Designing a minibinder for a Mucorales PAN2 domain

The target is the PAN2-PAN3 deadenylation complex catalytic subunit PAN2 N-terminal domain-containing protein from Mucorales.

Target sequence: MESAWTEVQQICDTNPNKVSPVSALCWDPYHELLWVGNDTGRVCSYYGKGLQKYTSFKAHVDQQIRQIRVTERGVISLSPKSVQMRDRQGLVRWNIR

Starting minibinder: MAEEAEVAMALKILPGRRVNRVIFINVPGRPVRVFAREYRASPEELERADSEAEFERDAEEVLRLYPGRARIVRRSRRRRRRR

Computed backbone of the complex, before any changes:
């Protein structure tokens, strides 16, 4: 089938049974990345068509990621209690409560 | 019984009416499995690509590929267009 669904990735960690639901998504216009936030506050990015894992960090401890915005200088994540910006390497640039 | 799944979808529309769809299936206690599909859409398909009905159809199709029995209890649709 020319348009069939294909499994391209499984999101795991050292303990694959502790993965939380996706709660926010945003395509990166500056790189070929998909930014993914989950219900426990982790943000990850995935590269290319195979969605190879690129960066992962815990942006908002035990808070659902509500929204992700991508800028030229980094990634902004929003939770109920705070807004945070990190670069694409995961370094915090600012955090606002 | 059927395990409860939460499903999220990302949608990207590319030049030439190409559509890239990505679906995340999370069943608590299991890895999140990620499925992708890319196709060239007709004008009609493109108009409905970011619709609730199309997302629901996609999720049902992908669940048939999921090992084990699961049913959707939460759906979300995110980011549909990037230029």
């Amino acid at each position: 089938m020319e348009s069939a669904w294909t499994e391209v990735q499984q999101i795991c960690d050292t303990n694959p049974n502790k993965v939380s639901p996706v709660s926010a998504l945003c395509w990166d216009p500056y790189h070929e990345l998909l930014w993914v936030g989950n219900d426990t506050g982790r943000v990850c990015s995935y590269y290319g068509k195979g969605l190879q894992k690129y960066t992962s960090f815990k942006a908002h401890v035990d808070q659902q990621i509500r929204q992700i915005r991508v800028t030229e200088r980094g990634v902004i994540s929003l939770s109920p209690k705070s807004v945070q910006m990190r670069d694409r390497q995961g370094l915090v640039r600012w955090n606002i409560r | 019984m059927a395990e409860e799944a939460e499903v999220a979808m990302a949608l990207k529309i590319l030049p030439g009416r190409r559509v890239n769809r990505v679906i995340f299936i999370n069943v608590p206690g299991r890895p999140v499995r990620v499925f992708a599909r890319e196709y060239r859409a007709s004008p009609e398909e493109l108009e409905r690509a970011d619709s609730e009905a199309e997302f629901e159809r996609d999720a049902e199709e992908v669940l048939r590929l999921y090992p084990g029995r699961a049913r959707i209890v939460r759906r979300s649709r995110r980011r549909r267009r990037r230029r």

None of these binders has been made or tested, and all structures and binding effects are computed predictions.

The first variant changes L to E at position 11, in the binder's first strand, where the leucine makes a backbone hydrogen bond to target W27. It is predicted to associate less readily than the baseline, our starting design. The glutamate only grazes W27, so losing that hydrogen bond may be the cost.

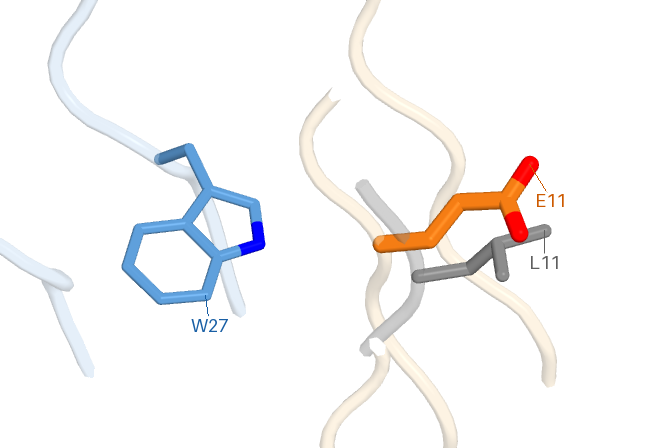
L11E near target W27, with the old side chain gray, the new one orange and the target blue. Here and below, any dashes link polar atoms that lie close in one sampled model; the text follows the consensus of the predictions, so the two can differ.

Next door is K to Q at position 12, where the lysine rests against target W27. This variant is expected to bind more loosely. The binder shifts, and the glutamine just brushes target E32 and K49. Its shorter side chain may cover the tryptophan less well.

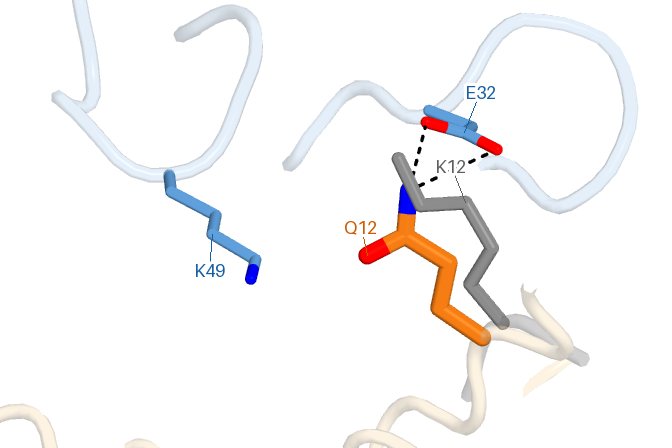
K12Q near target E32 and K49, with the old binder overlaid on the new pose.

In the third strand, F to H at position 35 replaces a ring lying against target W5, T6 and E7. Predicted binding is about unchanged. The histidine keeps only E7, but the binder moves, and new contacts may compensate, including a salt bridge from its K12 to target E32. The baseline stays.

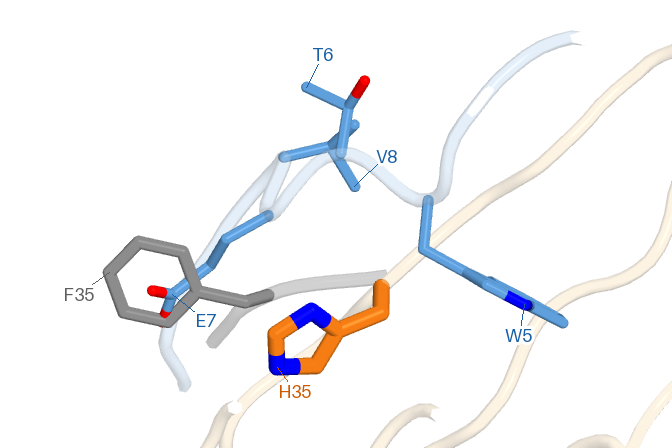
F35H with target W5, T6, E7 and V8.

V to L at position 34 alters a residue that pairs its backbone with target V8 and Q9 and also touches I11. The result is modelled as about as tight a binder as the baseline, and is not kept. Leucine loses Q9 but reaches target L51, apparently an even trade.

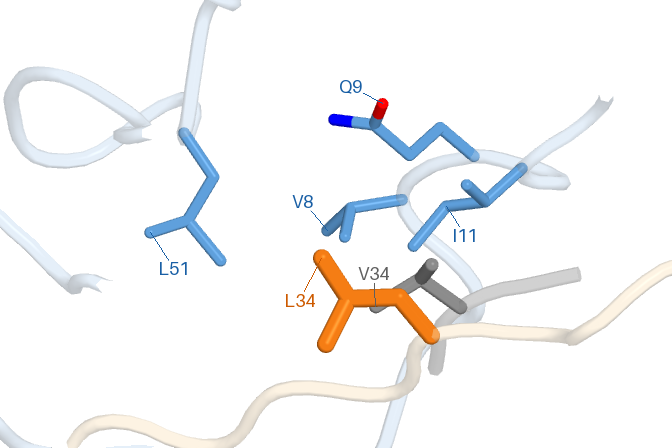
V34L with target V8, Q9, I11 and L51.

R to F at position 79 changes a residue in the binder's tail with no lasting target contact. This variant is predicted to associate less readily. The phenylalanine settles on target P29, but the pose changes, and binder E6 and A8 leave target P21 and V22. Accommodating the ring may cost more than it gains.

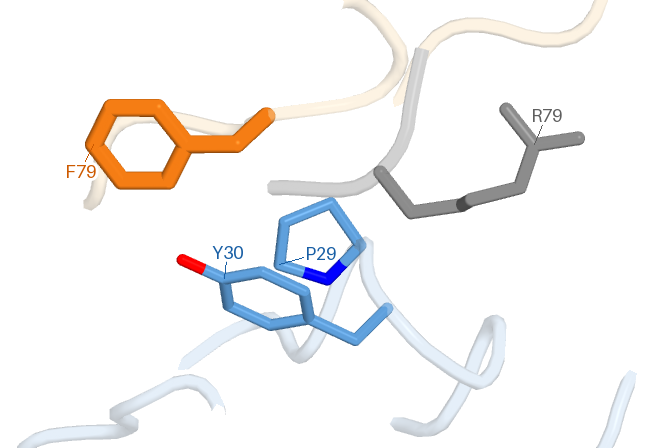
R79F near target P29 and Y30, with the old binder overlaid on the new pose.

With R to H at position 78, the residue replaced is a tail arginine leaning on target L25. The binder is expected to hold the target more tightly, and R78H joins the baseline. Histidine keeps that contact, and binder A10 now reaches L25 too. A compact, mostly uncharged ring may be a better neighbor for the leucine.

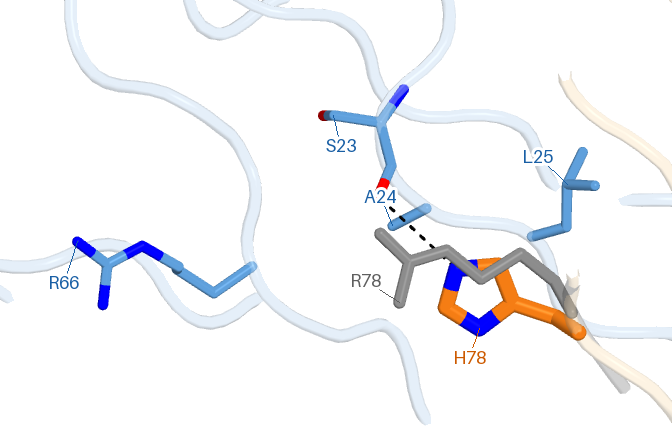
R78H with target S23, A24, L25 and R66.

R to V at position 40, in the third strand, removes an arginine that only skims target E2. Predicted binding falls sharply. The valine has no steady partner, and the binder shifts. Attraction to E2 may have helped, but so faint a contact hardly explains so large a loss.

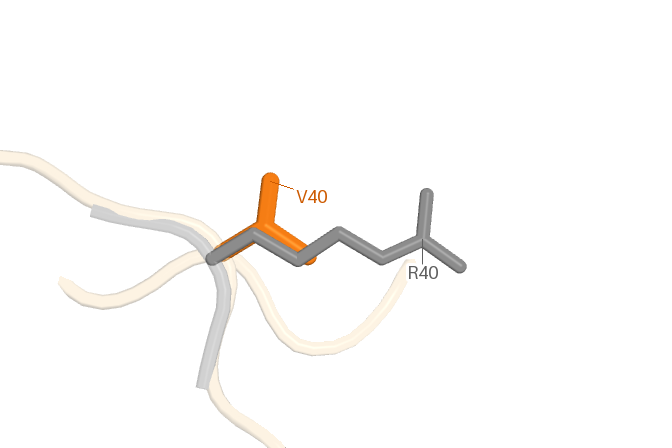
R40V, with the old binder overlaid on the new pose and no target residue close enough to draw.

In the second strand, N to R at position 20 replaces an asparagine that grazes target W27. The result is modelled as a tighter binder, so the baseline now carries both R78H and N20R. The arginine lies against target K49 despite their like charges. The gain may instead come from the changed pose, in which binder E6 trades the repulsive neighborhood of target D39 for a hydrogen bond to the L25 backbone. Similar moves occur in variants that do not improve, so this is at most a partial explanation.

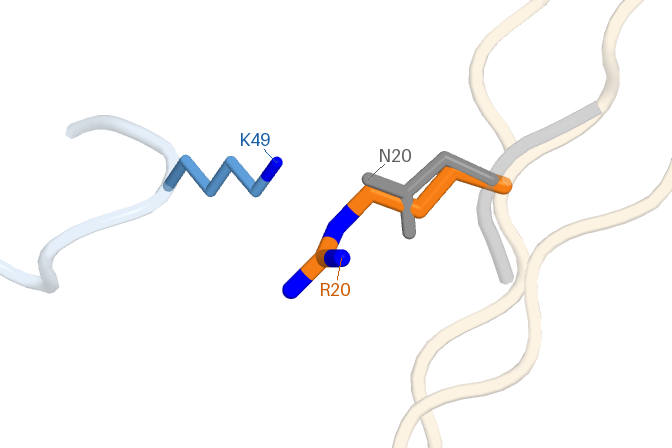
N20R beside target K49, with the old binder overlaid on the new pose.

K to Q at position 12 returns on this baseline, where the lysine forms a salt bridge with target E32. The variant is predicted to associate less readily. Glutamine rests on target W27 and has no charge to offer E32. In both settings, lysine's length and charge seem the better match.

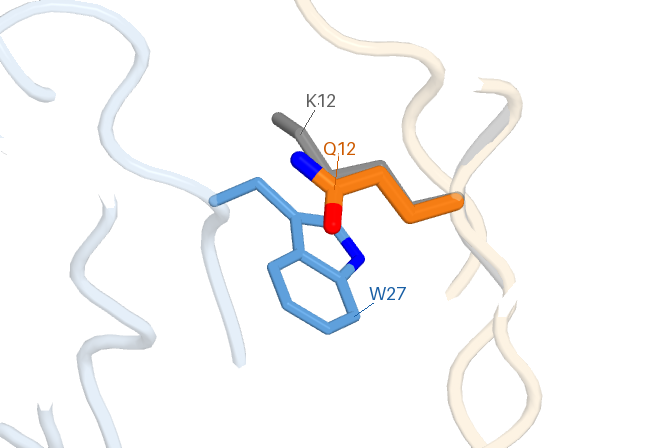
K12Q near target W27, with the old binder overlaid on the new pose.

F to R at position 35 revisits the ring on target W5, T6 and E7. Binding is expected to be looser. Arginine gains a salt bridge with E7 but leaves W5, and the binder shifts, pulling its E6 off target L25. Histidine also left W5 without a clear penalty, on an earlier baseline, so the problem may be the missing ring or the altered pose.

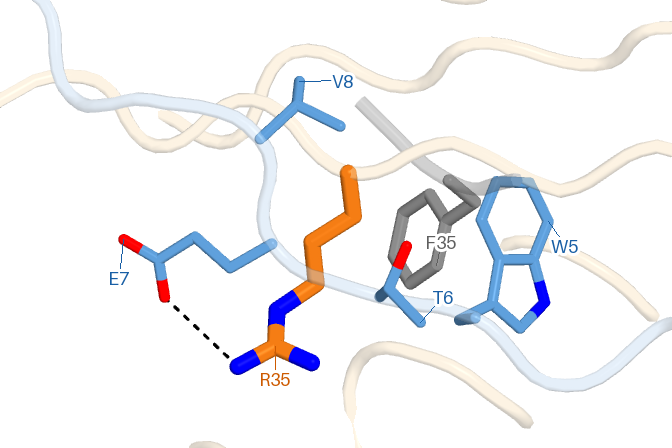
F35R with target W5, T6, E7 and V8.

R to V at position 79 replaces a tail arginine that now brushes target P29. Predicted binding improves, and R79V enters the baseline. Valine touches P29 just as lightly, while binder R74 gains contact with target Q67. A small neutral residue may let the arginine-rich tail settle without the bulk of phenylalanine, though the contacts say little.

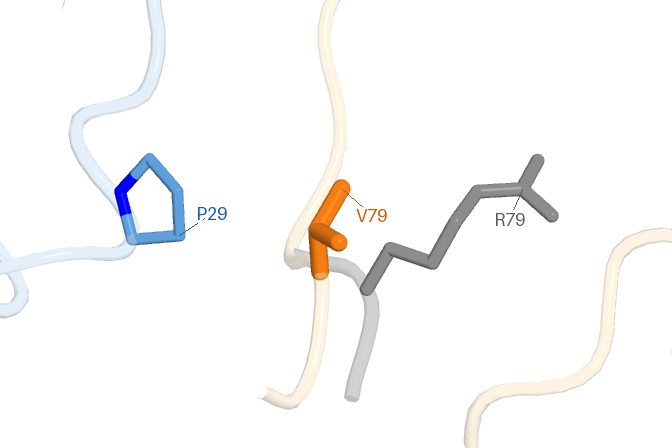
R79V near target P29.

P to T at position 31 changes the loop before the third strand, where proline sits against target Q10 and C12. The result is modelled as a looser binder. Threonine adds a hydrogen bond to Q10, but binder R37 and S76 lose theirs to the backbones of target S3 and W27. Proline's rigidity may help hold the strands in place.

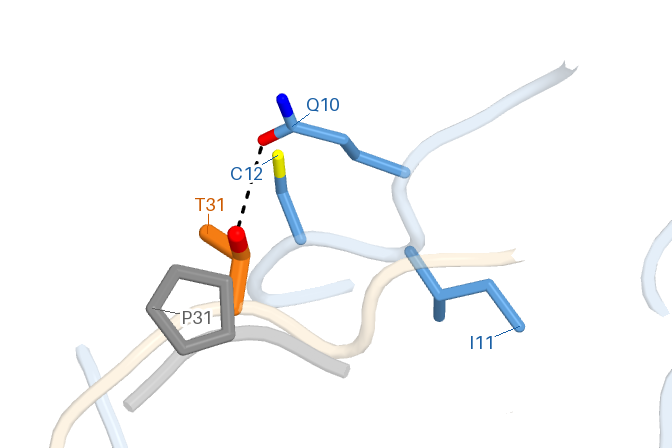
P31T with target Q10, I11 and C12.

In the second helix, E to L at position 61 replaces a glutamate that both touches and hydrogen-bonds to target W5. This variant is predicted to associate less readily. Leucine keeps the touch but cannot accept a hydrogen bond, suggesting that the tryptophan's ring NH benefits from a polar partner.

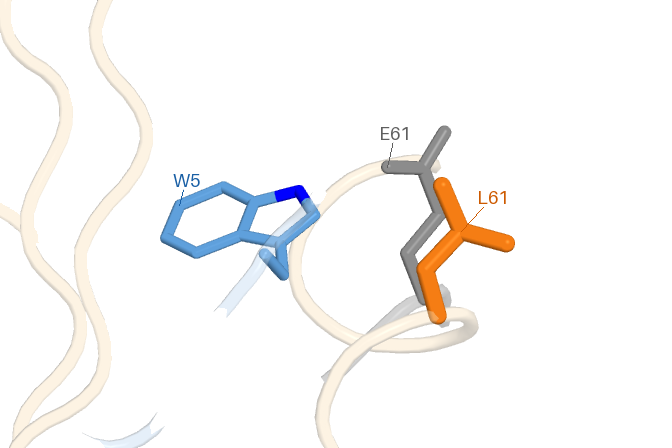
E61L beside target W5.

I to L at position 23 alters a second-strand residue that also meets target W5. The binder is expected to grip far more loosely. Leucine still reaches W5, but binder L65 no longer does, and binder A8 loses target W27. Moving a single branch may be enough to distort the pocket around W5.

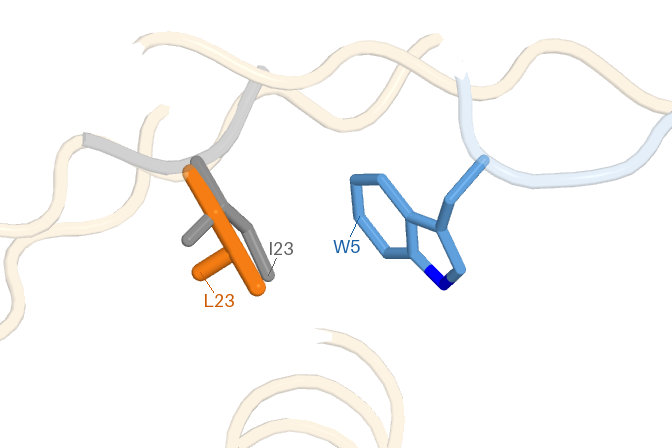
I23L beside target W5.

F to N at position 24 replaces the second-strand ring nestled against target W27, L34 and L51. Predicted binding drops steeply. No reliable bound arrangement emerges, so the new contacts are unknown. A small polar amide is probably a poor cover for this hydrophobic patch.

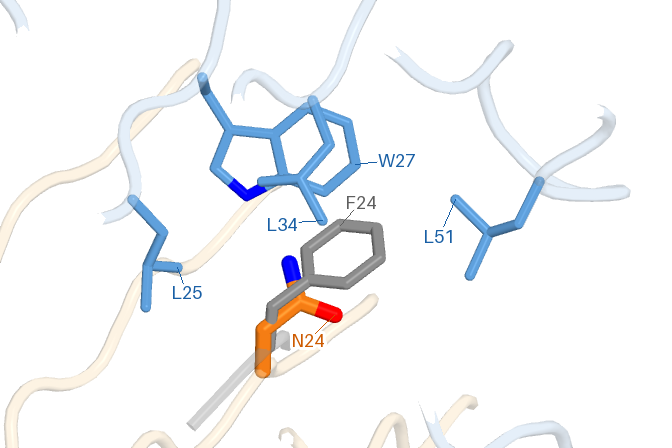
F24N with target L25, W27, L34 and L51.

In the first strand, A to F at position 10 enlarges a residue that sits against target W27. The result is modelled as a far looser binder. The ring touches both W27 and target L34, but binder E6 loses target L25 and binder A8 loses W27. The added bulk seems to wedge the strand away.

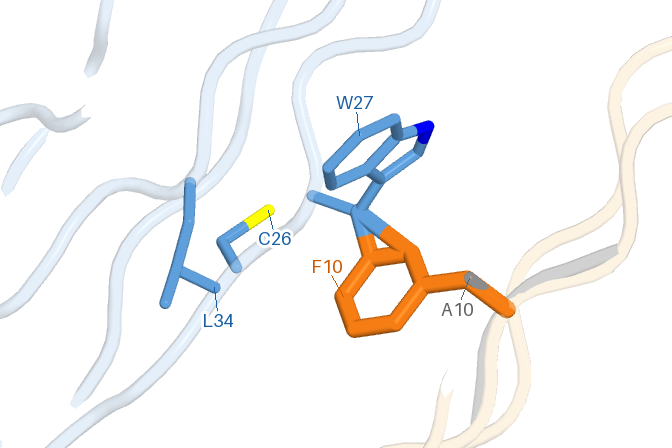
A10F near target C26, W27 and L34, with the old binder overlaid on the new pose.

V to M at position 62 changes another second-helix contact with target W5. This variant is predicted to associate much less readily. Methionine still meets W5, but binder R37 loses its hydrogen bond to the target S3 backbone, and binder A8 comes off target W27. The longer chain may crowd the pocket.

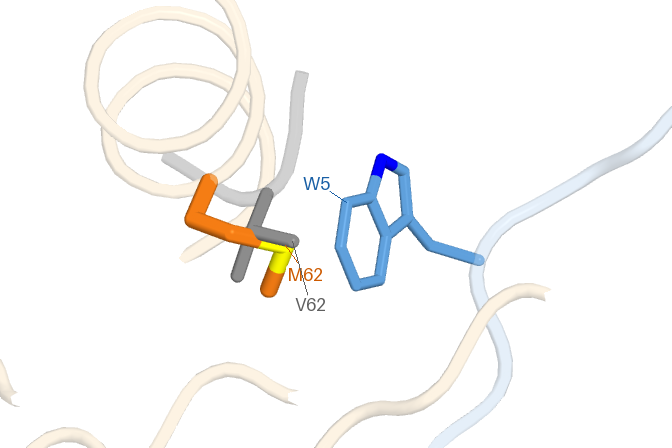
V62M beside target W5.

V to L at position 62 puts a different side chain in place of the same valine on target W5. Binding is expected to be far looser. Leucine keeps the contact, but binder E61 loses its hydrogen bond to W5, and binder A8 again leaves target W27. Both substitutions suggest room for little more than valine.

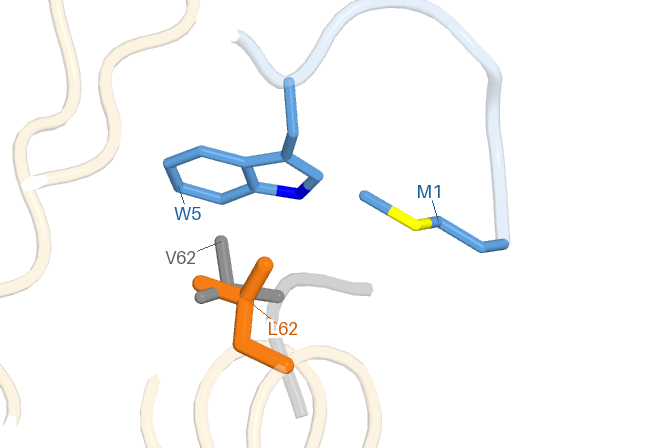
V62L with target M1 and W5.

A to V at position 8 enlarges a first-strand alanine resting on target W27. Predicted binding is greatly reduced. Valine meets target L25 instead, while binder E6 stops resting on L25 and binder R20 leaves target K49. As at position 10, the fit appears too close for a larger residue.

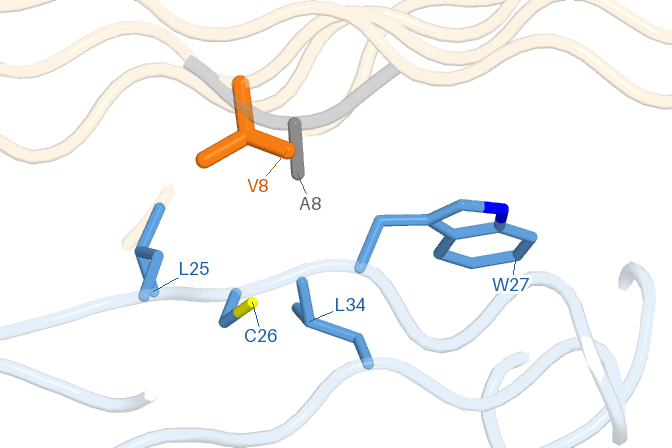
A8V with target L25, C26, W27 and L34.

The best design overall carries N20R, R78H and R79V. It is predicted to bind far better than the starting design, and its interface is modelled with confidence.

Final sequence: MAEEAEVAMALKILPGRRVRRVIFINVPGRPVRVFAREYRASPEELERADSEAEFERDAEEVLRLYPGRARIVRRSRHVRRRR

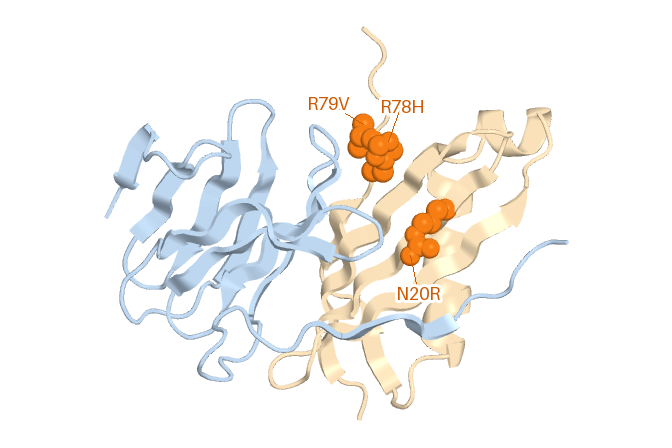
The final complex, with the target pale blue, the binder pale orange and the side chains that differ from the start as orange spheres.

The predictions favor a binder that pairs its third strand with the target's first, through backbone hydrogen bonds from binder V32, V34 and A36 to target I11, Q9, V8 and T6. Proline is preferred just before this strand, at binder position 31. Valine or leucine serves at 34, and phenylalanine or histidine at 35.

Around target W5, the predictions favor a closely fitted pocket, with binder I23, a compact V62 and a hydrogen bond acceptor at 61. The patch formed by target W27, L34 and L51 appears to want a large hydrophobic residue such as binder F24, with small alanines at 8 and 10. At the edges, the preferred binder residues are leucine at 11, lysine at 12 facing target E32, arginines at 20 and 40, and histidine and valine at 78 and 79.

The things to avoid, by these predictions, are extra bulk or different branching in the binder's close fits around the target's two tryptophans, and a small polar residue on the hydrophobic patch. A new salt bridge or hydrogen bond is not enough by itself when it comes at the expense of contacts already in place.